The starting design was a 64-residue minibinder with two helices, modelled against a helix-turn-helix domain-containing protein from Alphaproteobacteria, of the insertion element IS150 protein InsJ-like kind.

Target sequence: MPIALRTDFDADSCRAAARRSKDGPQARRLLALAAIYEGSSRGEAARIGGVTIQIVRDWVVKFNAQGPDGLMCVAAVPNWRRRDCI

Starting design: SVDIDRLRNATDDFLRMLSRHIREVQQRQQQGQQQQQQQQEEDERLLQKIIRVFLENLDIILNQ

Modelled complex:
């Protein structure tokens, strides 16, 4: 059973957060999560996002813990990596 | 003004995802797998979602 998305967001609030984002990767990840809230499978979200299902799971974990901020590309953080920006 | 880097990246990502989708559909056919009507509907639905998300992303880039 995949990890459930937090219930205090929905597709519309994820799209709204994507519109406010100045970080391209963050916006793209939020649009992929909006698809999950609308009923897409995790496999479909992975294909929509151009990533693996494991990466979508990582997005869900970060989003559940930190909301939209958990999906930012962390290039300004001391231990950032290229993979954190996909 | 338009963020050209985000636009180029979104367009490049879209073309890669579209090409992958086409290859996966063709690969099933080349491997002799009989496509069921349900699979064909799922492939079309996924294609429409790939396009829709790209258009949503373009709207964001163009309206910031």
């Amino acid at each position: 059973m995949p990890i459930a998305l937090r219930t205090d967001f929905d597709a519309d609030s994820c799209r709204a957060a994507a519109r406010r984002s100045k970080d391209g990767p963050q916006a793209r990840r939020l649009l992929a999560l909006a698809a999950i809230y609308e009923g897409s499978s995790r496999g479909e979200a992975a294909r929509i996002g151009g990533v693996t299902i494991q990466i979508v799971r990582d997005w869900v974990v970060k989003f559940n813990a930190q909301g939209p901020d958990g999906l930012m590309c962390v290039a300004a953080v001391p231990n950032w990596r290229r993979r954190d920006c996909i | 003004s338009v963020d050209i880097d985000r636009l180029r990246n979104a367009t490049d990502d879209f073309l890669r995802m579209l090409s992958r989708h086409i290859r996966e559909v063709q690969q099933r056919q080349q491997q002799g797998q009989q496509q069921q009507q349900q699979q064909q509907e799922e492939d079309e639905r996924l294609l429409q979602k790939i396009i829709r998300v790209f258009l949503e992303n373009l709207d964001i880039i163009l309206n910031q």

The binder's second helix laid Leu46, Ile50, Val53, Asn57 and Ile60 along a stretch of the target that included hydrophobic Leu31 and Ile48. Alongside, binder Arg45 and Lys49 formed salt bridges with target Glu44, and binder Glu56 paired with target Arg15. The first helix brought Arg6, Asp13 and Met17 to the interface. All structures and outcomes here came from computational prediction, and none was confirmed by experiment.

The first mutant had glycine in place of Gln34, in a binder loop, and predicted affinity rose. Neither residue kept any contact with the target. Glycine may have eased the turn between the helices, since it tolerates unusual backbone angles. This mutant became the working design, the base for further replacements.

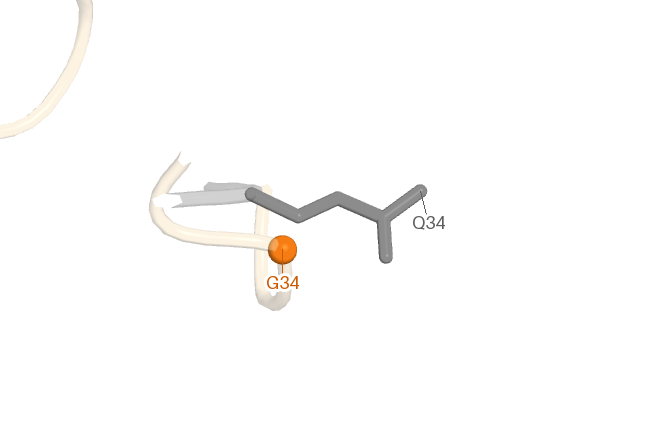
Glycine in place of binder Gln34, with old in gray, new in orange and no target residue (blue in the close-ups) near enough to draw. Dashes in these pictures mark polar contacts in a single prediction; some don't hold up in repeat predictions, and the text doesn't count them.

Valine in place of Met17, in the first helix, was expected to enhance affinity and was kept. Methionine had rested against target Gly49 and Gly50, whereas valine only grazed the stretch from Arg47 to Gly50. Meanwhile, binder Leu46 gained contact with target Ile48, and binder Val53 left target Leu31. The shorter hydrophobic side chain may have let the helices settle more favorably.

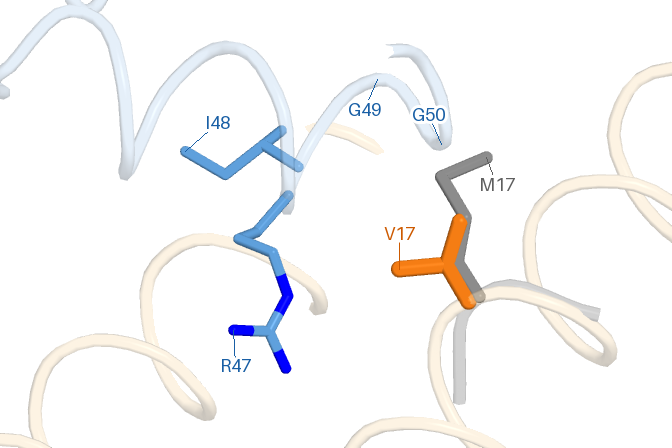
Valine in place of binder Met17, beside target Arg47, Ile48, Gly49 and Gly50.

With tyrosine in place of Arg52, in the second helix, predicted affinity fell sharply. The arginine had formed a salt bridge with target Glu38, despite lying near the target's positive Arg15. The mutant could not be placed reliably, but losing that charge pair was a plausible cause.

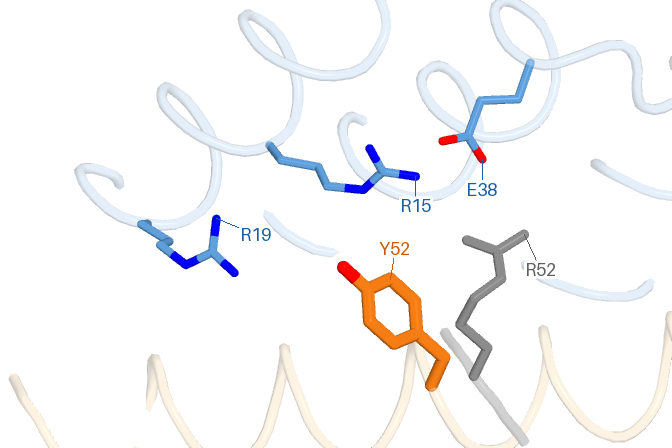
Tyrosine in place of binder Arg52, with target Arg15, Arg19 and Glu38.

Leucine in place of Arg6, early in the first helix, lowered predicted affinity and was dropped. Arginine had lain against target Gly24, which leucine scarcely reached. That small difference did not by itself explain the result.

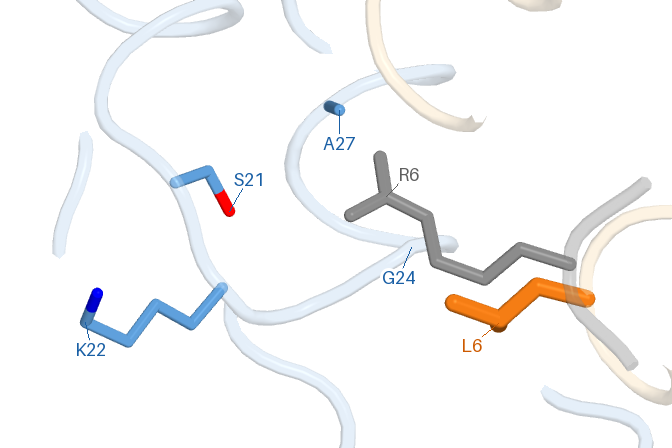
Leucine in place of binder Arg6, near target Ser21, Lys22, Gly24 and Ala27.

Methionine in place of Ile4 left predicted affinity about level, and the working design kept isoleucine. Neither hydrophobic side chain engaged the target steadily from this first-helix position.

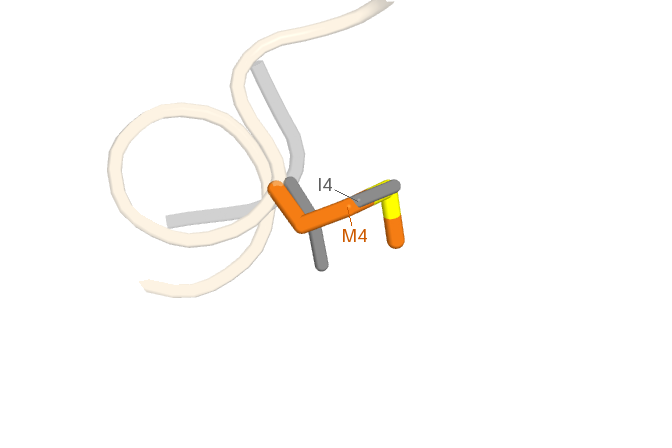
Methionine in place of binder Ile4, with no target residue close enough to show.

A mutant combining aspartate in place of Val17 with tyrosine in place of Lys49 was expected to reduce affinity greatly. On the second helix, lysine had hydrogen-bonded to target Ser40, paired with Glu44 and leaned on Ile48. No dependable arrangement emerged for the mutant. Tyrosine could not supply the salt bridge, and aspartate brought a charge to a site near target Ile48, so either might have done the damage.

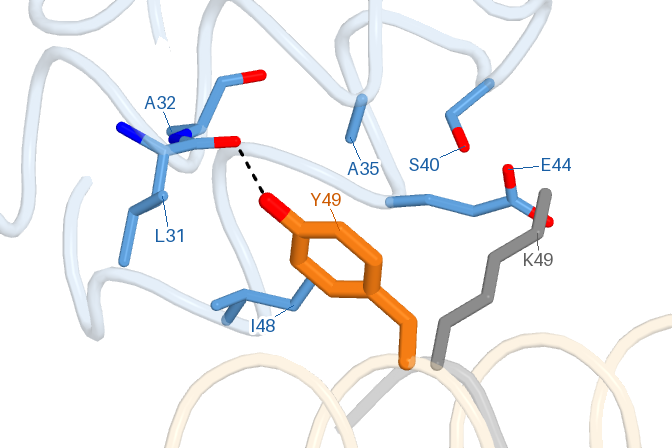
Tyrosine in place of binder Lys49, among target Leu31, Ala32, Ala35, Ser40, Glu44 and Ile48.

Leucine in place of Lys49, together with glutamine in place of Asn57, made predicted affinity fall. Leucine still touched target Ile48 but gave up the polar links to Ser40 and Glu44. Glutamine met target Arg28 instead of Leu31, and binder Leu46 and Ile50 both lost target Ile48. The second helix seemed less well seated, though the blame could not be divided between the replacements.

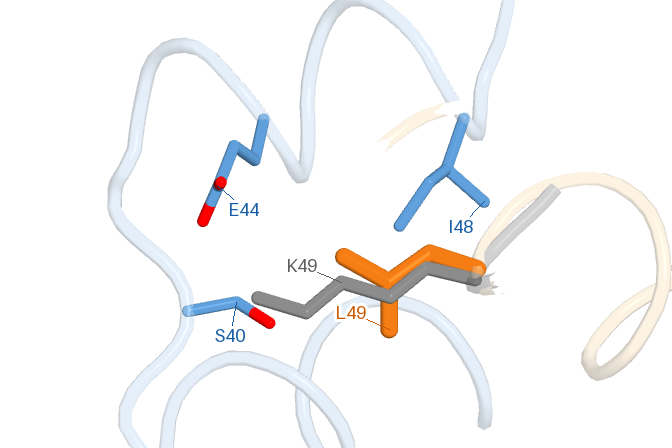
Leucine in place of binder Lys49, facing target Ser40, Glu44 and Ile48.

Tyrosine in place of Asp13, in the first helix, made little difference to predicted affinity and was not kept. The salt bridge to target Arg28 gave way to packing against target Arg28, Gly49 and Ile86, plus a hydrogen bond to the Gly49 backbone. Binder Arg6, Asn9 and Val53 also gained contacts, while binder Arg16 lost a hydrogen bond. Gains and losses apparently balanced, so a busier interface was not necessarily a better one.

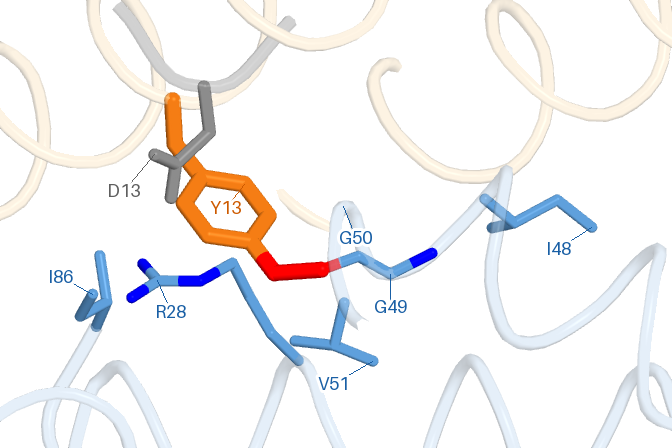
Tyrosine in place of binder Asp13, with target residues including Arg28, Gly49 and Ile86.

With glycine in place of Arg16, predicted affinity held roughly steady. This first-helix arginine had hydrogen-bonded to the backbone of target Gly50 while sitting near target Arg28. Glycine made no lasting contact, and relief from charge repulsion may have offset the lost bond.

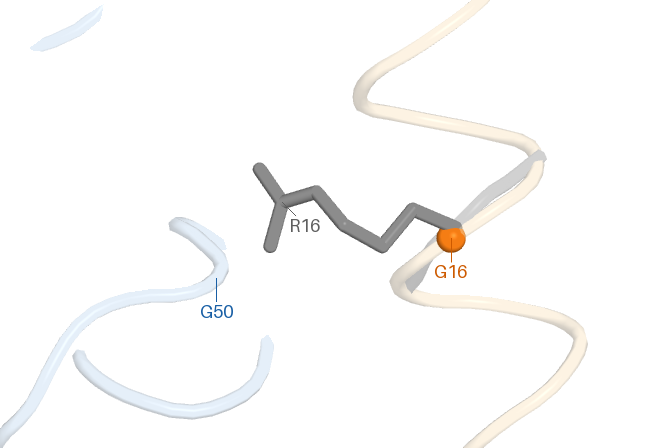
Glycine in place of binder Arg16, near target Gly50.

Asparagine in place of Asp59, late in the second helix, barely moved predicted affinity. The neutral amide lost the salt bridge to target Arg19 and formed nothing steady instead. Water competes for charged groups at a protein's surface, which may explain why this pair counted for little.

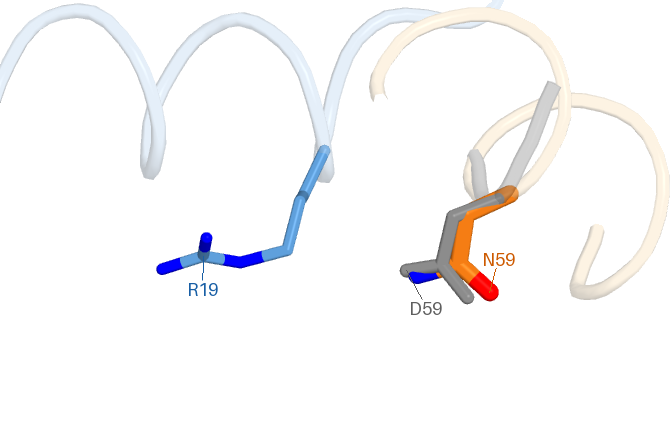
Asparagine in place of binder Asp59, opposite target Arg19.

The mutant with aspartate in place of Glu24, in the first helix, had much the same predicted affinity as the working design. The shorter side chain kept the negative charge but lost the salt bridge to target Arg47, which therefore seemed dispensable.

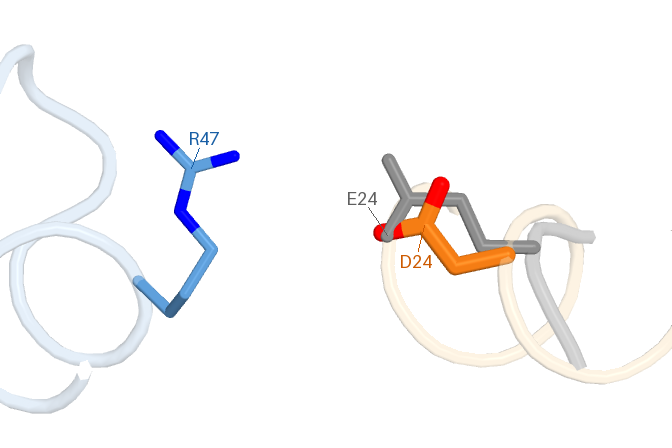
Aspartate in place of binder Glu24, with target Arg47.

Valine in place of Asn57 brought a large fall in predicted affinity. Asparagine had sat against target Leu31, but valine met target Arg28. Binder Ile60 also lost target Leu31 and binder Arg6 lost target Gly24, although binder Val53 regained Leu31. Glutamine had made the same switch of partners, suggesting that asparagine's particular shape and polarity suited this spot.

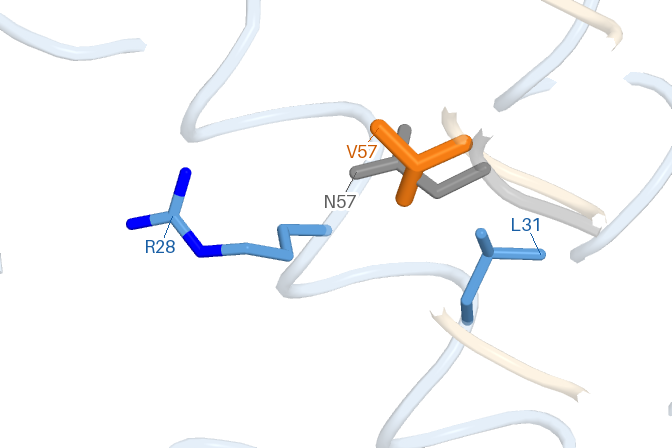
Valine in place of binder Asn57, beside target Arg28 and Leu31.

Glutamine in place of Leu46 and tryptophan in place of Asp59 were together expected to reduce affinity severely. Leucine had nestled against target Glu44, Arg47 and Ile48, and aspartate had paired with target Arg19. The mutant's placement was too uncertain to read contacts from. Since that salt bridge had been expendable, suspicion fell on the loss of leucine, though tryptophan's bulk could also have mattered.

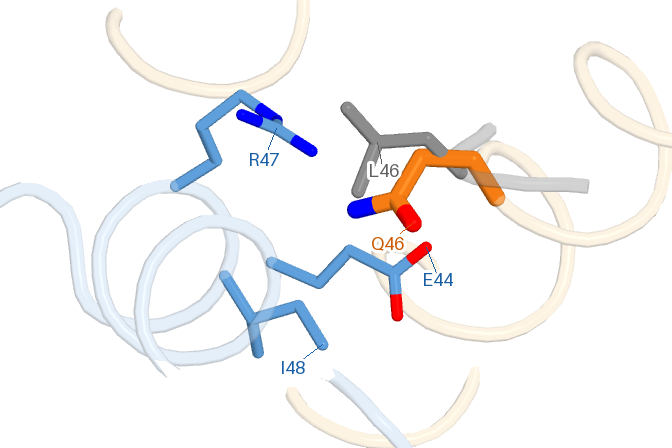
Glutamine in place of binder Leu46, with target Glu44, Arg47 and Ile48.

Aspartate in place of Arg6 left predicted affinity essentially unchanged. Like leucine earlier, it only brushed target Gly24, where arginine had made fuller contact. Neither that contact nor the positive charge therefore seemed necessary, and leucine's poorer result remained unexplained.

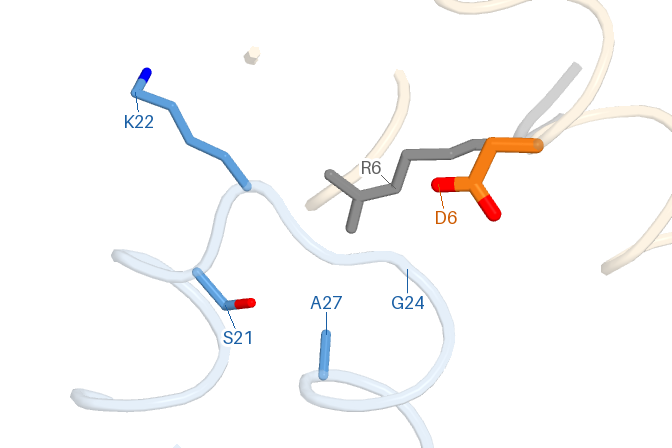
Aspartate in place of binder Arg6, near target Ser21, Lys22, Gly24 and Ala27.

With glutamine in place of Arg20, in the first helix, predicted affinity stayed about where it was. Arginine had touched target Arg47 despite their like charges, whereas glutamine stayed clear. Losing packing and repulsion together may have cancelled out.

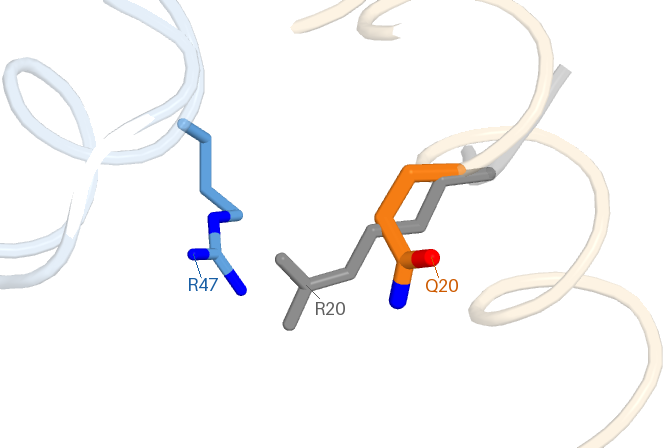
Glutamine in place of binder Arg20, beside target Arg47.

A mutant carried glutamine in place of both Val17 and Leu46, and its predicted affinity dropped steeply. Valine had skimmed the target around Ile48 and leucine had pressed against it, but the mutant yielded no trustworthy complex. Polar amides probably suited this patch poorly, although their separate effects were not resolved.

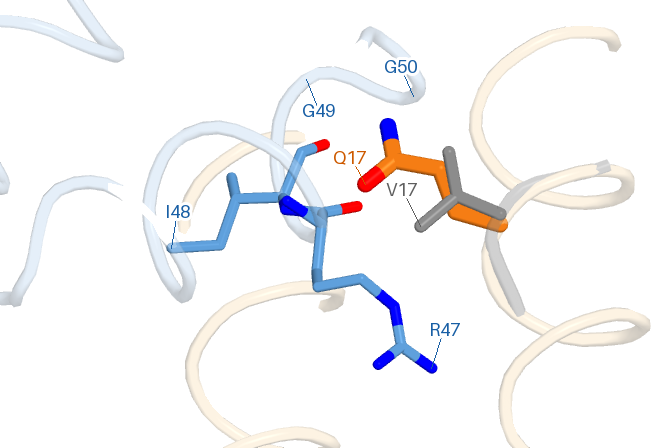
Glutamine in place of binder Val17, overlaid on the working design's pose, with target Arg47, Ile48, Gly49 and Gly50.

Lysine in place of Leu46, on its own, was expected to reduce affinity greatly. Again the binder's position could not be established. Lysine would have put a positive charge by target Arg47 and hydrophobic Ile48, which nearby Glu44 apparently could not make up for. With the glutamine mutants, this pointed to a need for a nonpolar side chain here.

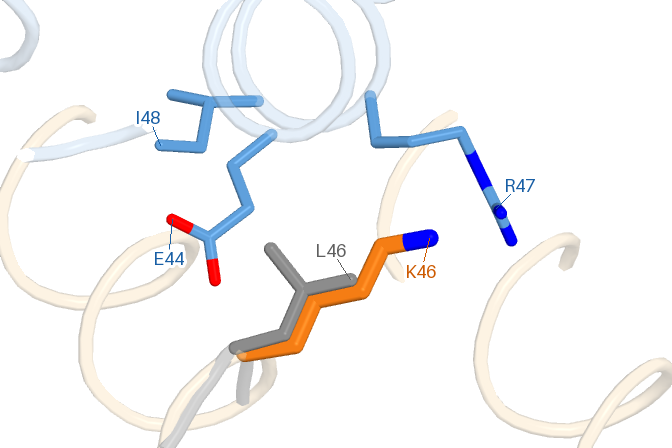
Lysine in place of binder Leu46, overlaid on the working design's pose, with target Glu44, Arg47 and Ile48.

Serine in place of Glu24 had no appreciable effect on predicted affinity, and glutamate stayed. The salt bridge to target Arg47 disappeared, binder Arg20 also parted from that residue, and binder Val53 regained target Leu31. As with aspartate, the bridge appeared to contribute little.

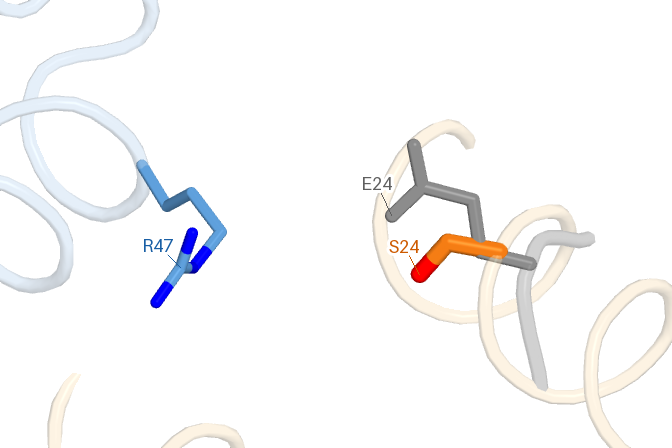
Serine in place of binder Glu24, near target Arg47.

With arginine in place of Gln30 and histidine in place of Phe54, predicted affinity rose, and both entered the working design. Position 30, in the first helix, had no stable target contact before or after. Phenylalanine, in the second, had none either, but histidine's polar ring hydrogen-bonded to the backbone of target Ile48. Binder Arg6 gained a hydrogen bond to the target's Ser21 backbone and binder Val53 regained target Leu31, while binder Arg20, Leu46 and Glu56 each lost some packing. The histidine bond was a plausible contributor, but neither replacement was tested alone.

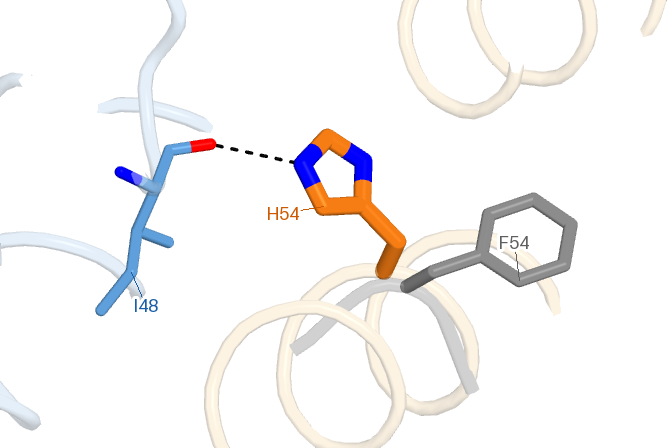
Histidine in place of binder Phe54, with target Ile48.

That mutant was the best design overall, carrying Val17, Arg30, Gly34 and His54. Its predicted affinity was far above that of the start, and its interface was modelled with confidence.

Final design: SVDIDRLRNATDDFLRVLSRHIREVQQRQRQGQGQQQQQQEEDERLLQKIIRVHLENLDIILNQ

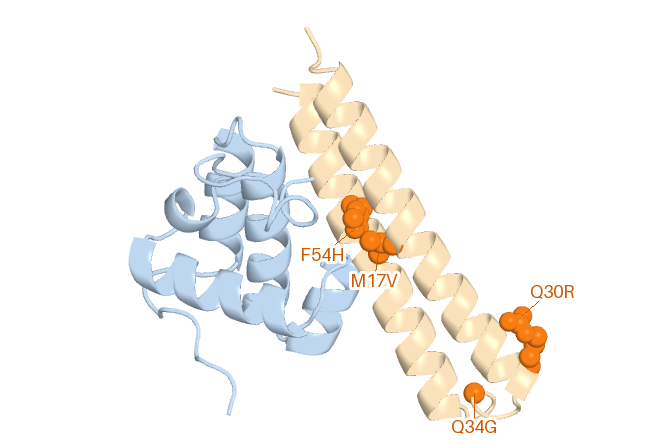
The whole final complex, with the target pale blue, the binder pale orange and side chains that differ from the start as orange spheres.

Taken together, the predictions favored a binder whose second helix covered target Leu31 and Ile48 and their surroundings with hydrophobic side chains at positions 46, 50, 53 and 60, of which only Leu46 was tested directly. They favored asparagine at binder position 57, and long, positive side chains at 49 and 52 to meet target Glu44 and Glu38, although Lys49 was changed only alongside other residues. Also favored in the binder were a compact nonpolar residue at 17, glycine in the loop at 34, and histidine at 54 in combination with arginine at 30.

The binder's salt bridges from positions 13, 24 and 59 could each be given up at little predicted cost, as could Arg16 or Arg20. What the predictions argued against was a polar or charged residue at 46, tyrosine at 52, valine at 57 and leucine at 6, and, less certainly, polar residues at 17 or the loss of lysine at 49.